Interviewer: What is the target, and where is the site?

Designer: It is an archaeal HEPN domain-containing protein. The site combines helical surfaces with an acidic loop, and the binder is a nanobody. All structures and outcomes here are computed predictions, untested by experiment.

Interviewer: The target sequence is: MMDAAEEQRMLEQKVGKALEEARAKLDLAMDNLSKGGTDSVKKVWLAEEASEYCSLLYSLTYGLEDEDPPVPVRKRNAEPTSLVHESSESLRRATELRGKSPLEGYQYLRTAVYKLRQAHHILEKAGTKRR

The starting nanobody is: QVQLVESGGGSVQAGGSLRLSCAASGQTSSLAAMGWFRQAPGKEREGVAALMTYNGRTYYADSVKGRFTVSLDNAKNTVYLQMNSLKPEDTALYYCAANPQPTRFYLSPSLYAYWGQGTQVTVSA

The predicted pose of the binder on its target:
Amino acid sequence: MMDAAEEQRMLEQKVGKALEEARAKLDLAMDNLSKGGTDSVKKVWLAEEASEYCSLLYSLTYGLEDEDPPVPVRKRNAEPTSLVHESSESLRRATELRGKSPLEGYQYLRTAVYKLRQAHHILEKAGTKRR
Amino acid sequence: QVQLVESGGGSVQAGGSLRLSCAASGQTSSLAAMGWFRQAPGKEREGVAALMTYNGRTYYADSVKGRFTVSLDNAKNTVYLQMNSLKPEDTALYYCAANPQPTRFYLSPSLYAYWGQGTQVTVSA
């Protein structure tokens, strides 16, 4: 039977891998947007999904599932590319804070998720209007 | 580096009360979890109560719920364990422990990095 210290280490390794995957999908979304955004709705949605999974796993790993960190107020003129870049920065900060200040890291992770959701909704609406 | 020093142990009759203190010194601003553990002779060390410093939430072993209360004085970097309605089975060496990260396994001794030397609590029938 795995003891609690081993379970914690395995959960933390899974969080690390989930953070890496979310960042990779964010990179793909940013690259797609820089090249005209022809697949941006899908790429941003995949980054949002990976970040949401990471957020859930992170909260379970550090016992933060009952926390409800504040999210930033949406800017009126927010553009999807800016939101995706801000999400990438927030995810980087969450990665840096994981082993040092997990609650603050979780706040950045929730921020990244919410900004990706905003970007996805904006891109999705723009796509439907063109049709 | 964090140092933990317990005090307040002693002998008491069943039904009595004791309050343990644990003063933390050193790099205490980085601590996320603080707790109390106990070990009776011939038994494994077990979690009694824990407190997460960043949100103030507390956790208790079932055997002490309703009788023990853990609390933190941030200004003094001191965690307390108020023990009421003491029973002979509460007799043990009580340890203060702390960890720089929060954990889901908040009553597991293996998740705590810093330990005090312990203070004896003896409850006579």

Numbering runs sequentially along each chain, with no antibody scheme. In the binder's CDR3 loop, Thr103 hydrogen-bonds to target Gln8, and Leu111 rests against target Ala4, Ala5 and Gln8. Does Thr103Ile/Leu111Asn favour binding or disfavour it?

Designer: Disfavours it, by prediction, and no reliable pose emerges. Losing a hydroxyl while making a greasy contact polar may loosen the hold on that helix.

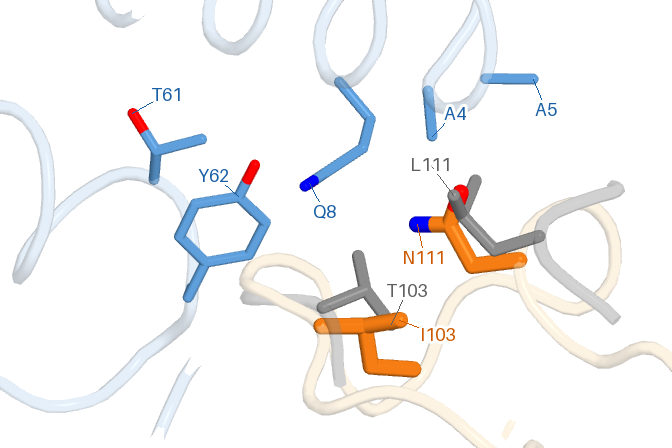
Thr103Ile/Leu111Asn near target Ala4, Ala5 and Gln8, with old side chains gray, new ones orange and target residues blue. Dashes in these pictures mark polar contacts in a single prediction; the text goes by what most predictions agree on, which may be fewer bonds.

Interviewer: In CDR2, Arg57 contacts target Asp66 and pairs with Glu67. Binder Pro102 touches the target's Tyr62 and Pro102. Predict the effect of Arg57Lys/Pro102Tyr on complex formation.

Designer: It is predicted to be favoured, making this variant the incumbent, the design we build on. Lys57 forms a salt bridge with target Asp66, and Tyr102 lies against target Pro102. Either could explain the gain.

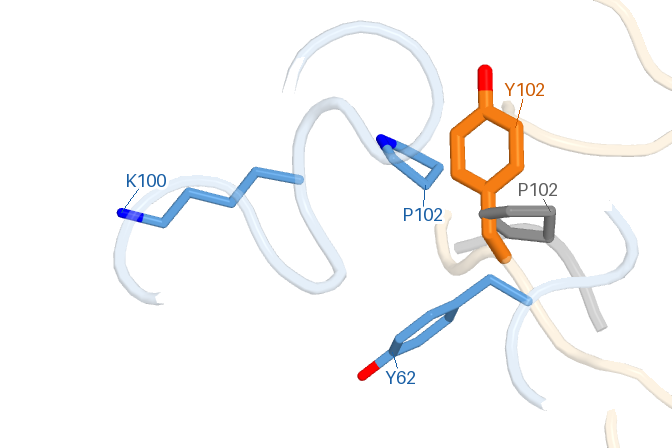
Binder Pro102Tyr beside target Tyr62, Lys100 and Pro102.

Interviewer: Binder Tyr59 grazes target Gly63, Tyr106 leans on it, and Ser108 and Ser110 brush target Ala4. How would you describe the impact of Tyr59Phe/Tyr106Ile/Ser108Asn/Ser110Gln?

Designer: Strongly negative, as modelled, with no dependable placement. These mostly light contacts don't explain so large a loss.

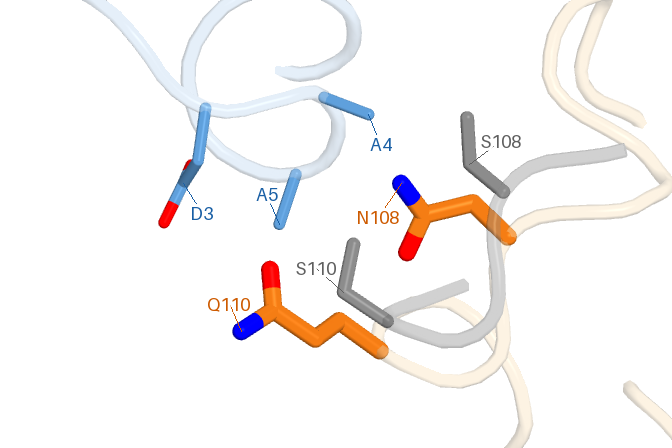
Ser108Asn/Ser110Gln near target Asp3, Ala4 and Ala5.

Interviewer: Binder Thr103 now rests on target Gln8. Is Thr103Lys/Tyr106Asn/Ser110Leu/Leu111Phe, which also alters contacts with target Gly63, Ala4 and Ala5, predicted to improve on the incumbent?

Designer: No, a large step backward, leaving the pose uncertain. Bulkier side chains may crowd the target helix.

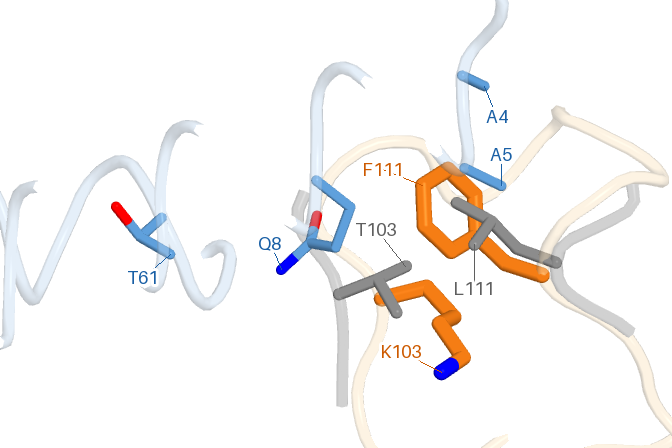
Thr103Lys/Leu111Phe laid onto the earlier pose, near target Ala4, Ala5 and Gln8.

Interviewer: Binder Asn55 hydrogen-bonds to target Glu67. Binder Arg104 bonds to target Gln8, Leu60 and Thr61, and pairs with Glu65. True or false: Asn55Tyr/Arg104Ile weakens binding.

Designer: True, predicted binding becomes far weaker, with no settled pose. Isoleucine cannot form the salt bridge, though Tyr55 may also contribute.

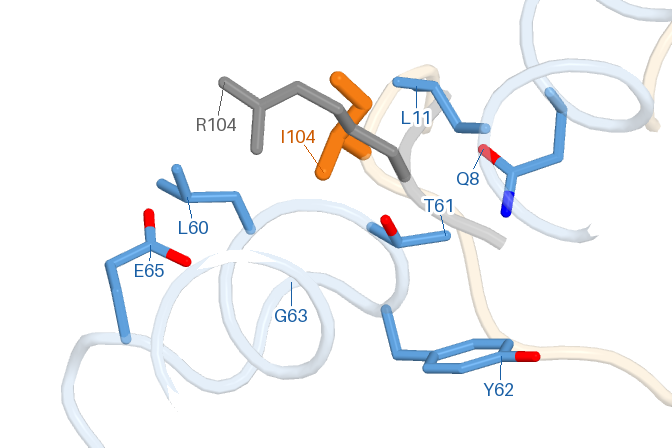
Arg104Ile among target Gln8, Leu60, Thr61 and Glu65.

Interviewer: Binder Phe105 covers target Ala4, Glu7, Gln8 and Leu11. Does Asn55Ile/Phe105Ile, again replacing the partner of target Glu67, improve or worsen binding?

Designer: Worsens it, in the prediction, and placement is unclear. Isoleucine offers neither an amide's hydrogen bonds nor a ring's broad face, and either may matter.

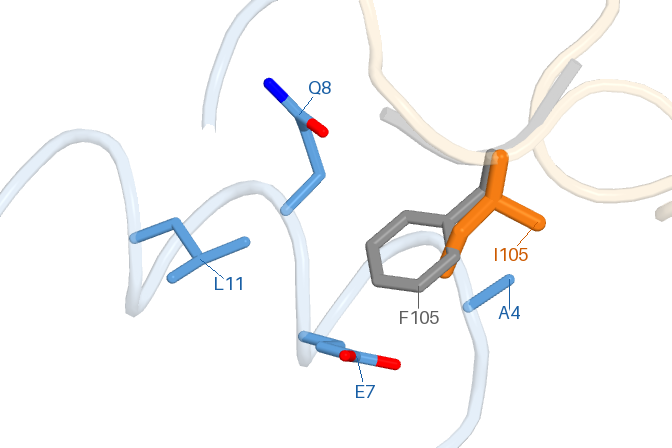
Phe105Ile against target Ala4, Glu7, Gln8 and Leu11.

Interviewer: Does Tyr102His/Arg104Leu, changing the partners of target Pro102 and Glu65, favour binding or disfavour it?

Designer: It is expected to disfavour it heavily. No convincing complex forms, perhaps because the ring shrinks and the positive charge disappears.

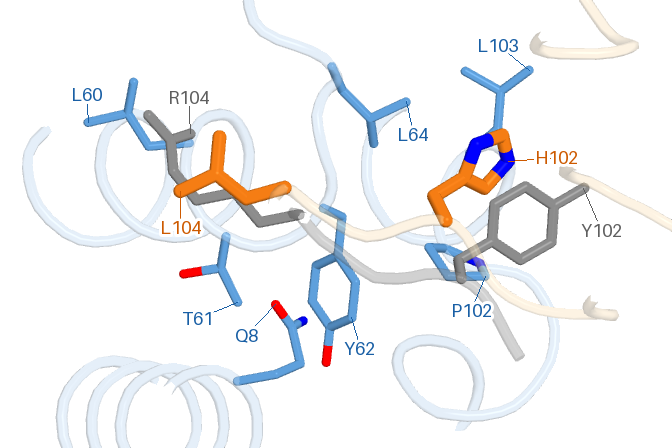
Tyr102His/Arg104Leu near target Leu60, Tyr62 and Pro102.

Interviewer: Binder Tyr54 touches target Leu103, while Arg104 still reaches target Glu65. Predict how Tyr54His/Arg104Phe affects complex formation.

Designer: It is predicted to be strongly disfavoured, without a trustworthy pose. Hydrophobic replacements at binder position 104 keep faring badly, suggesting it needs a flexible cation, although none comes alone.

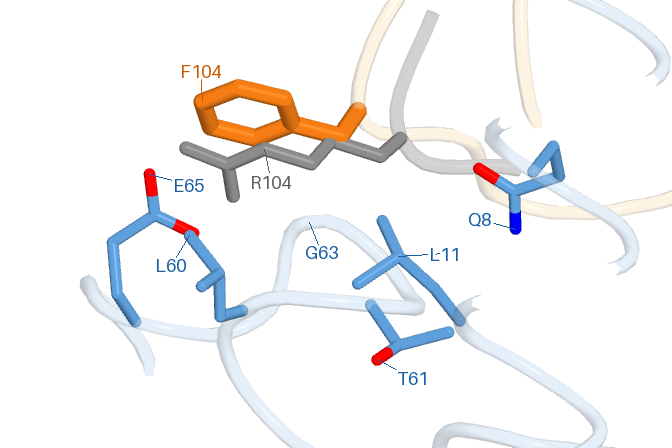
Arg104Phe among target Leu11, Leu60 and Glu65.

Interviewer: Binder Met52 has no lasting contact, and Ser108 only skims target Ala4. What is the impact of Met52Arg/Ser108Val?

Designer: Positive, by prediction, so both are carried forward. Arg52 hydrogen-bonds to the backbone of target Gly63, and Val108 grazes target Ala4 and Ala5. Binder Tyr54 and Tyr102 gain bonds to target Glu67 and Gly99, respectively. Arginine's reach and charge plausibly suit the acidic loop.

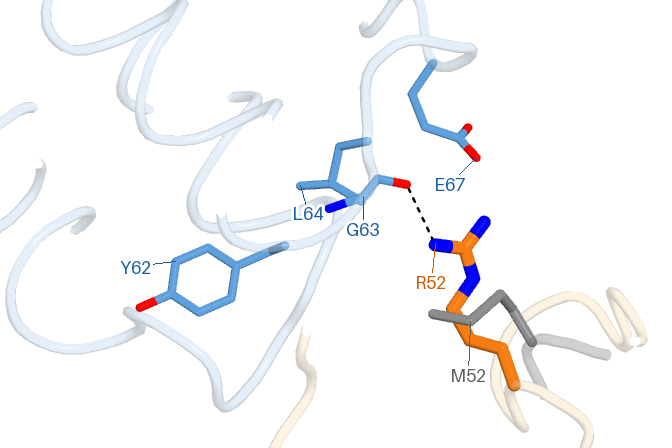
Met52Arg near target Gly63, Leu64 and Glu67.

Interviewer: Binder Lys57 pairs with target Asp66, and Tyr102 contacts target Gly99, Lys100 and Pro102. Is the reversion Lys57Arg/Tyr102Pro a predicted improvement?

Designer: No, a long step backward, with no clear docking. Proline lacks tyrosine's broad surface and constrains the backbone, which may be the cost.

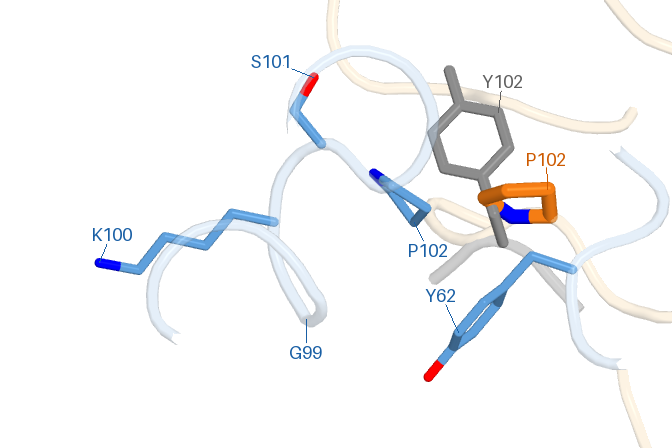
Binder Tyr102Pro beside target Tyr62, Gly99 and Pro102.

Interviewer: Binder Arg52, Tyr54 and Arg104 bond to the target's acidic loop, while Phe105 lies on its first helix. True or false: Arg52Gly/Tyr54Arg/Arg104Phe/Phe105Val weakens binding.

Designer: True, modelled binding is much weaker, and the pose changes. Gly52 and Arg54 make no stable contact, Phe104 meets target Pro70, and Val105 brushes target Gln107. The original anchors are probably lost.

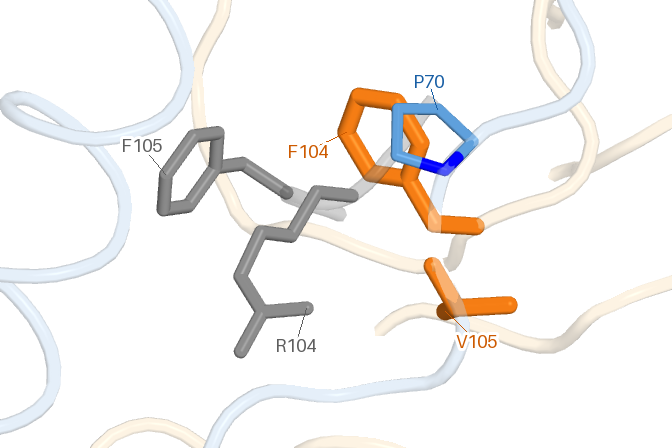
Arg104Phe/Phe105Val with target Pro70, the old binder laid onto the new pose.

Interviewer: Binder Lys57 still pairs with target Asp66, Tyr106 now lacks a steady partner, and Val108 skims target Ala4 and Ala5. Does Lys57Arg/Tyr106Arg/Val108Glu improve or worsen binding?

Designer: Improves it, as computed, giving a new incumbent. Arg57 keeps the salt bridge, Arg106 bonds to target Gly63 and pairs with Glu65, and Glu108 rests on target Ala4. Added positive charge near the loop may help. Since Arg57 is tolerated here, proline looks the likelier cause of the reversion's loss.

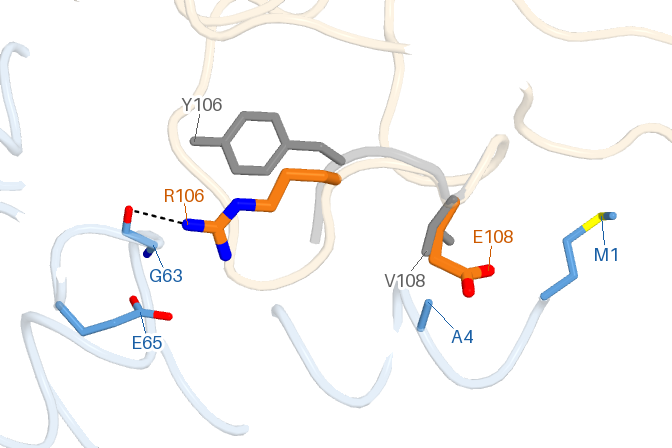
Tyr106Arg/Val108Glu near target Ala4, Gly63 and Glu65, the old binder laid onto the new pose.

Interviewer: Besides Arg106's loop contacts, binder Tyr54 now touches target Glu67 and Leu103; Tyr102, target Tyr62, Leu64 and Pro102; and Arg104, target Gln8, Leu11 and Thr61. Does Tyr54Phe/Tyr102Phe/Arg104Lys/Arg106Thr favour binding or disfavour it?

Designer: Favours it, by prediction, and it becomes the incumbent. Phe54 meets target Leu64 and Glu67, Phe102 adds target Leu103, and Lys104 keeps the backbone bonds while adding target Leu60. Thr106 loses contact, but binder Arg52 takes over target Glu65. The phenylalanines may better suit this hydrophobic patch, though no mutation is isolated.

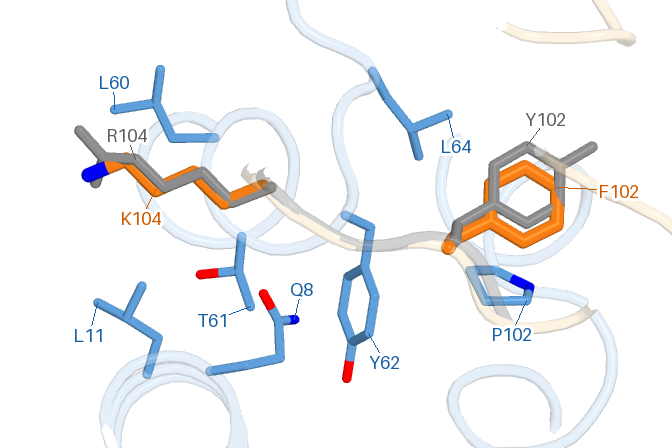
Tyr102Phe/Arg104Lys among target Leu11, Leu60, Tyr62 and Leu64.

Interviewer: Binder Arg52 holds target Gly63 and Glu65, Arg57 pairs with target Asp66, Tyr59 grazes it, and Leu111 covers target Ala4, Ala5 and Gln8. Predict the effect of Arg52Leu/Arg57Ile/Tyr59Pro/Leu111Met.

Designer: Complex formation is predicted to be sharply disfavoured, with no reliable pose. Losing the salt bridges is a likely cause, and proline may distort the binder's strand.

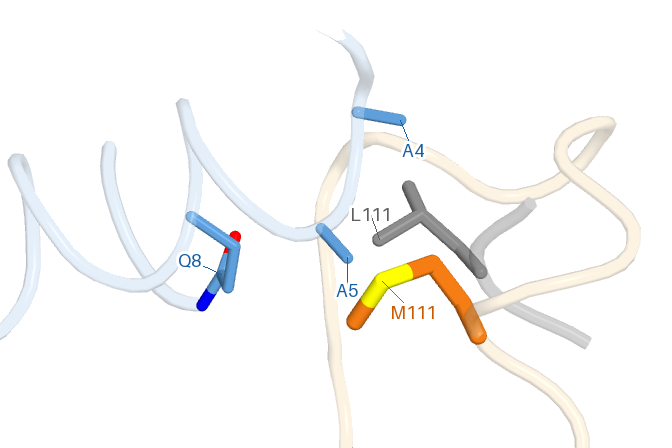
Leu111Met beside target Ala4, Ala5 and Gln8.

Interviewer: Binder Arg52 and Phe54 sit on the acidic loop, Phe105 touches target Glu7, and Ser110 bonds to target Ala5's backbone. How would you describe the impact of Arg52Tyr/Phe54Leu/Phe105Met/Ser110His?

Designer: Very negative, as modelled, and the placement is unresolved. Disturbing loop and helix contacts together probably leaves too little support.

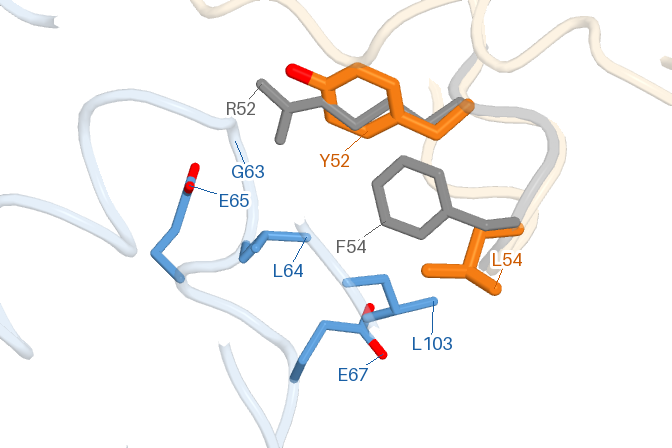
Arg52Tyr/Phe54Leu laid onto the earlier pose, near target Gly63, Leu64, Glu65 and Glu67.

Interviewer: Binder Phe102 nestles among target Tyr62, Leu64, Pro102 and Leu103, with Phe105 on target Glu7. Is Phe102Met/Phe105His a predicted improvement?

Designer: No, roughly equal, so the incumbent stays. Met102 keeps the same neighbours, and His105 hydrogen-bonds to target Glu7. A flexible hydrophobe and a polar ring seem adequate substitutes.

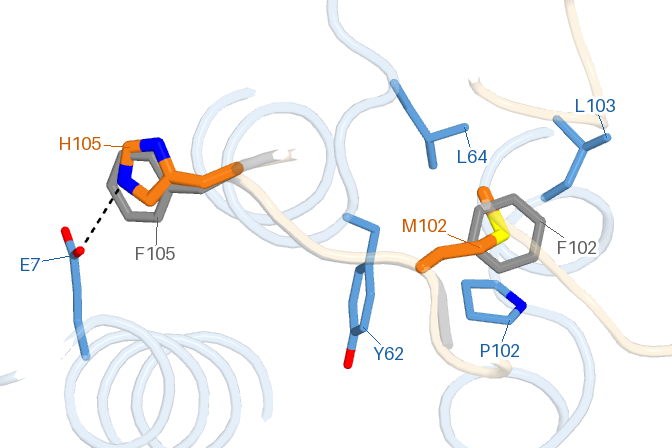
Phe102Met/Phe105His near target Glu7, Tyr62 and Leu64.

Interviewer: Starting from those same phenylalanine contacts, true or false: Phe102Tyr/Phe105Leu weakens binding.

Designer: True, it is predicted to become far weaker. Tyr102 keeps its neighbours, but Leu105 disengages, and binder Lys104 loses target Gln8, Leu11 and Leu60. Earlier incumbents carry Tyr102, so the missing ring at 105 is the likelier cause.

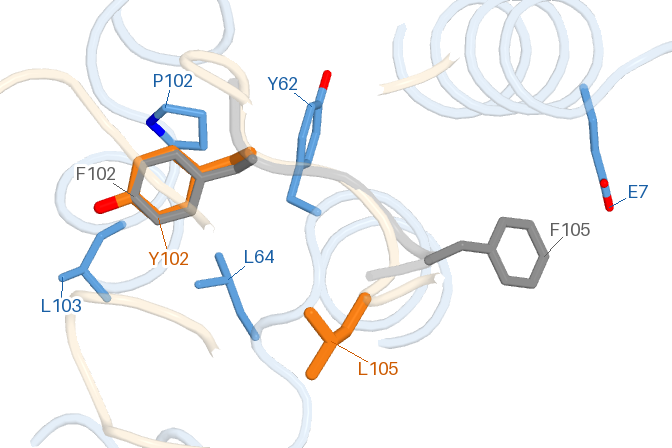
Phe102Tyr/Phe105Leu near target Glu7, Tyr62 and Leu64.

Interviewer: Which design is best overall?

Designer: The incumbent carrying Met52Arg/Tyr54Phe/Pro102Phe/Arg104Lys/Tyr106Thr/Ser108Glu relative to the start. It is predicted to be far better than the starting nanobody, with a confidently modelled interface.

Its sequence is: QVQLVESGGGSVQAGGSLRLSCAASGQTSSLAAMGWFRQAPGKEREGVAALRTFNGRTYYADSVKGRFTVSLDNAKNTVYLQMNSLKPEDTALYYCAANPQFTKFTLEPSLYAYWGQGTQVTVSA

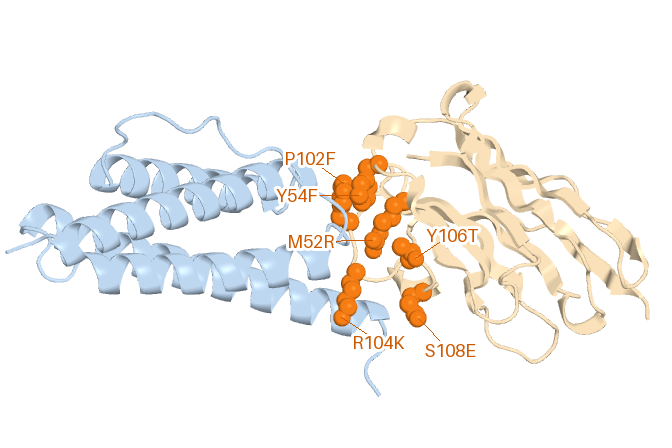
The final complex, with the target pale blue, the binder pale orange and side chains that differ from the start as orange spheres.

Interviewer: What does this target want from a binder?

Designer: The predictions favour cations and hydrogen-bond donors facing the acidic loop: Arg52 for target Gly63 and Glu65, arginine or lysine at 57 for target Asp66, and Asn55 for target Glu67. Around target Leu64, they favour an aromatic at binder position 54 and a large hydrophobe at 102.

Along the helices, they prefer lysine or arginine at binder position 104 and a flat ring at 105, with Thr103 and Leu111 against target Gln8. They argue against proline at 102, hydrophobes at 104, aliphatic side chains at 105 and stripping CDR2 of its positive charges, though each lesson is inferred from mutations made in combination.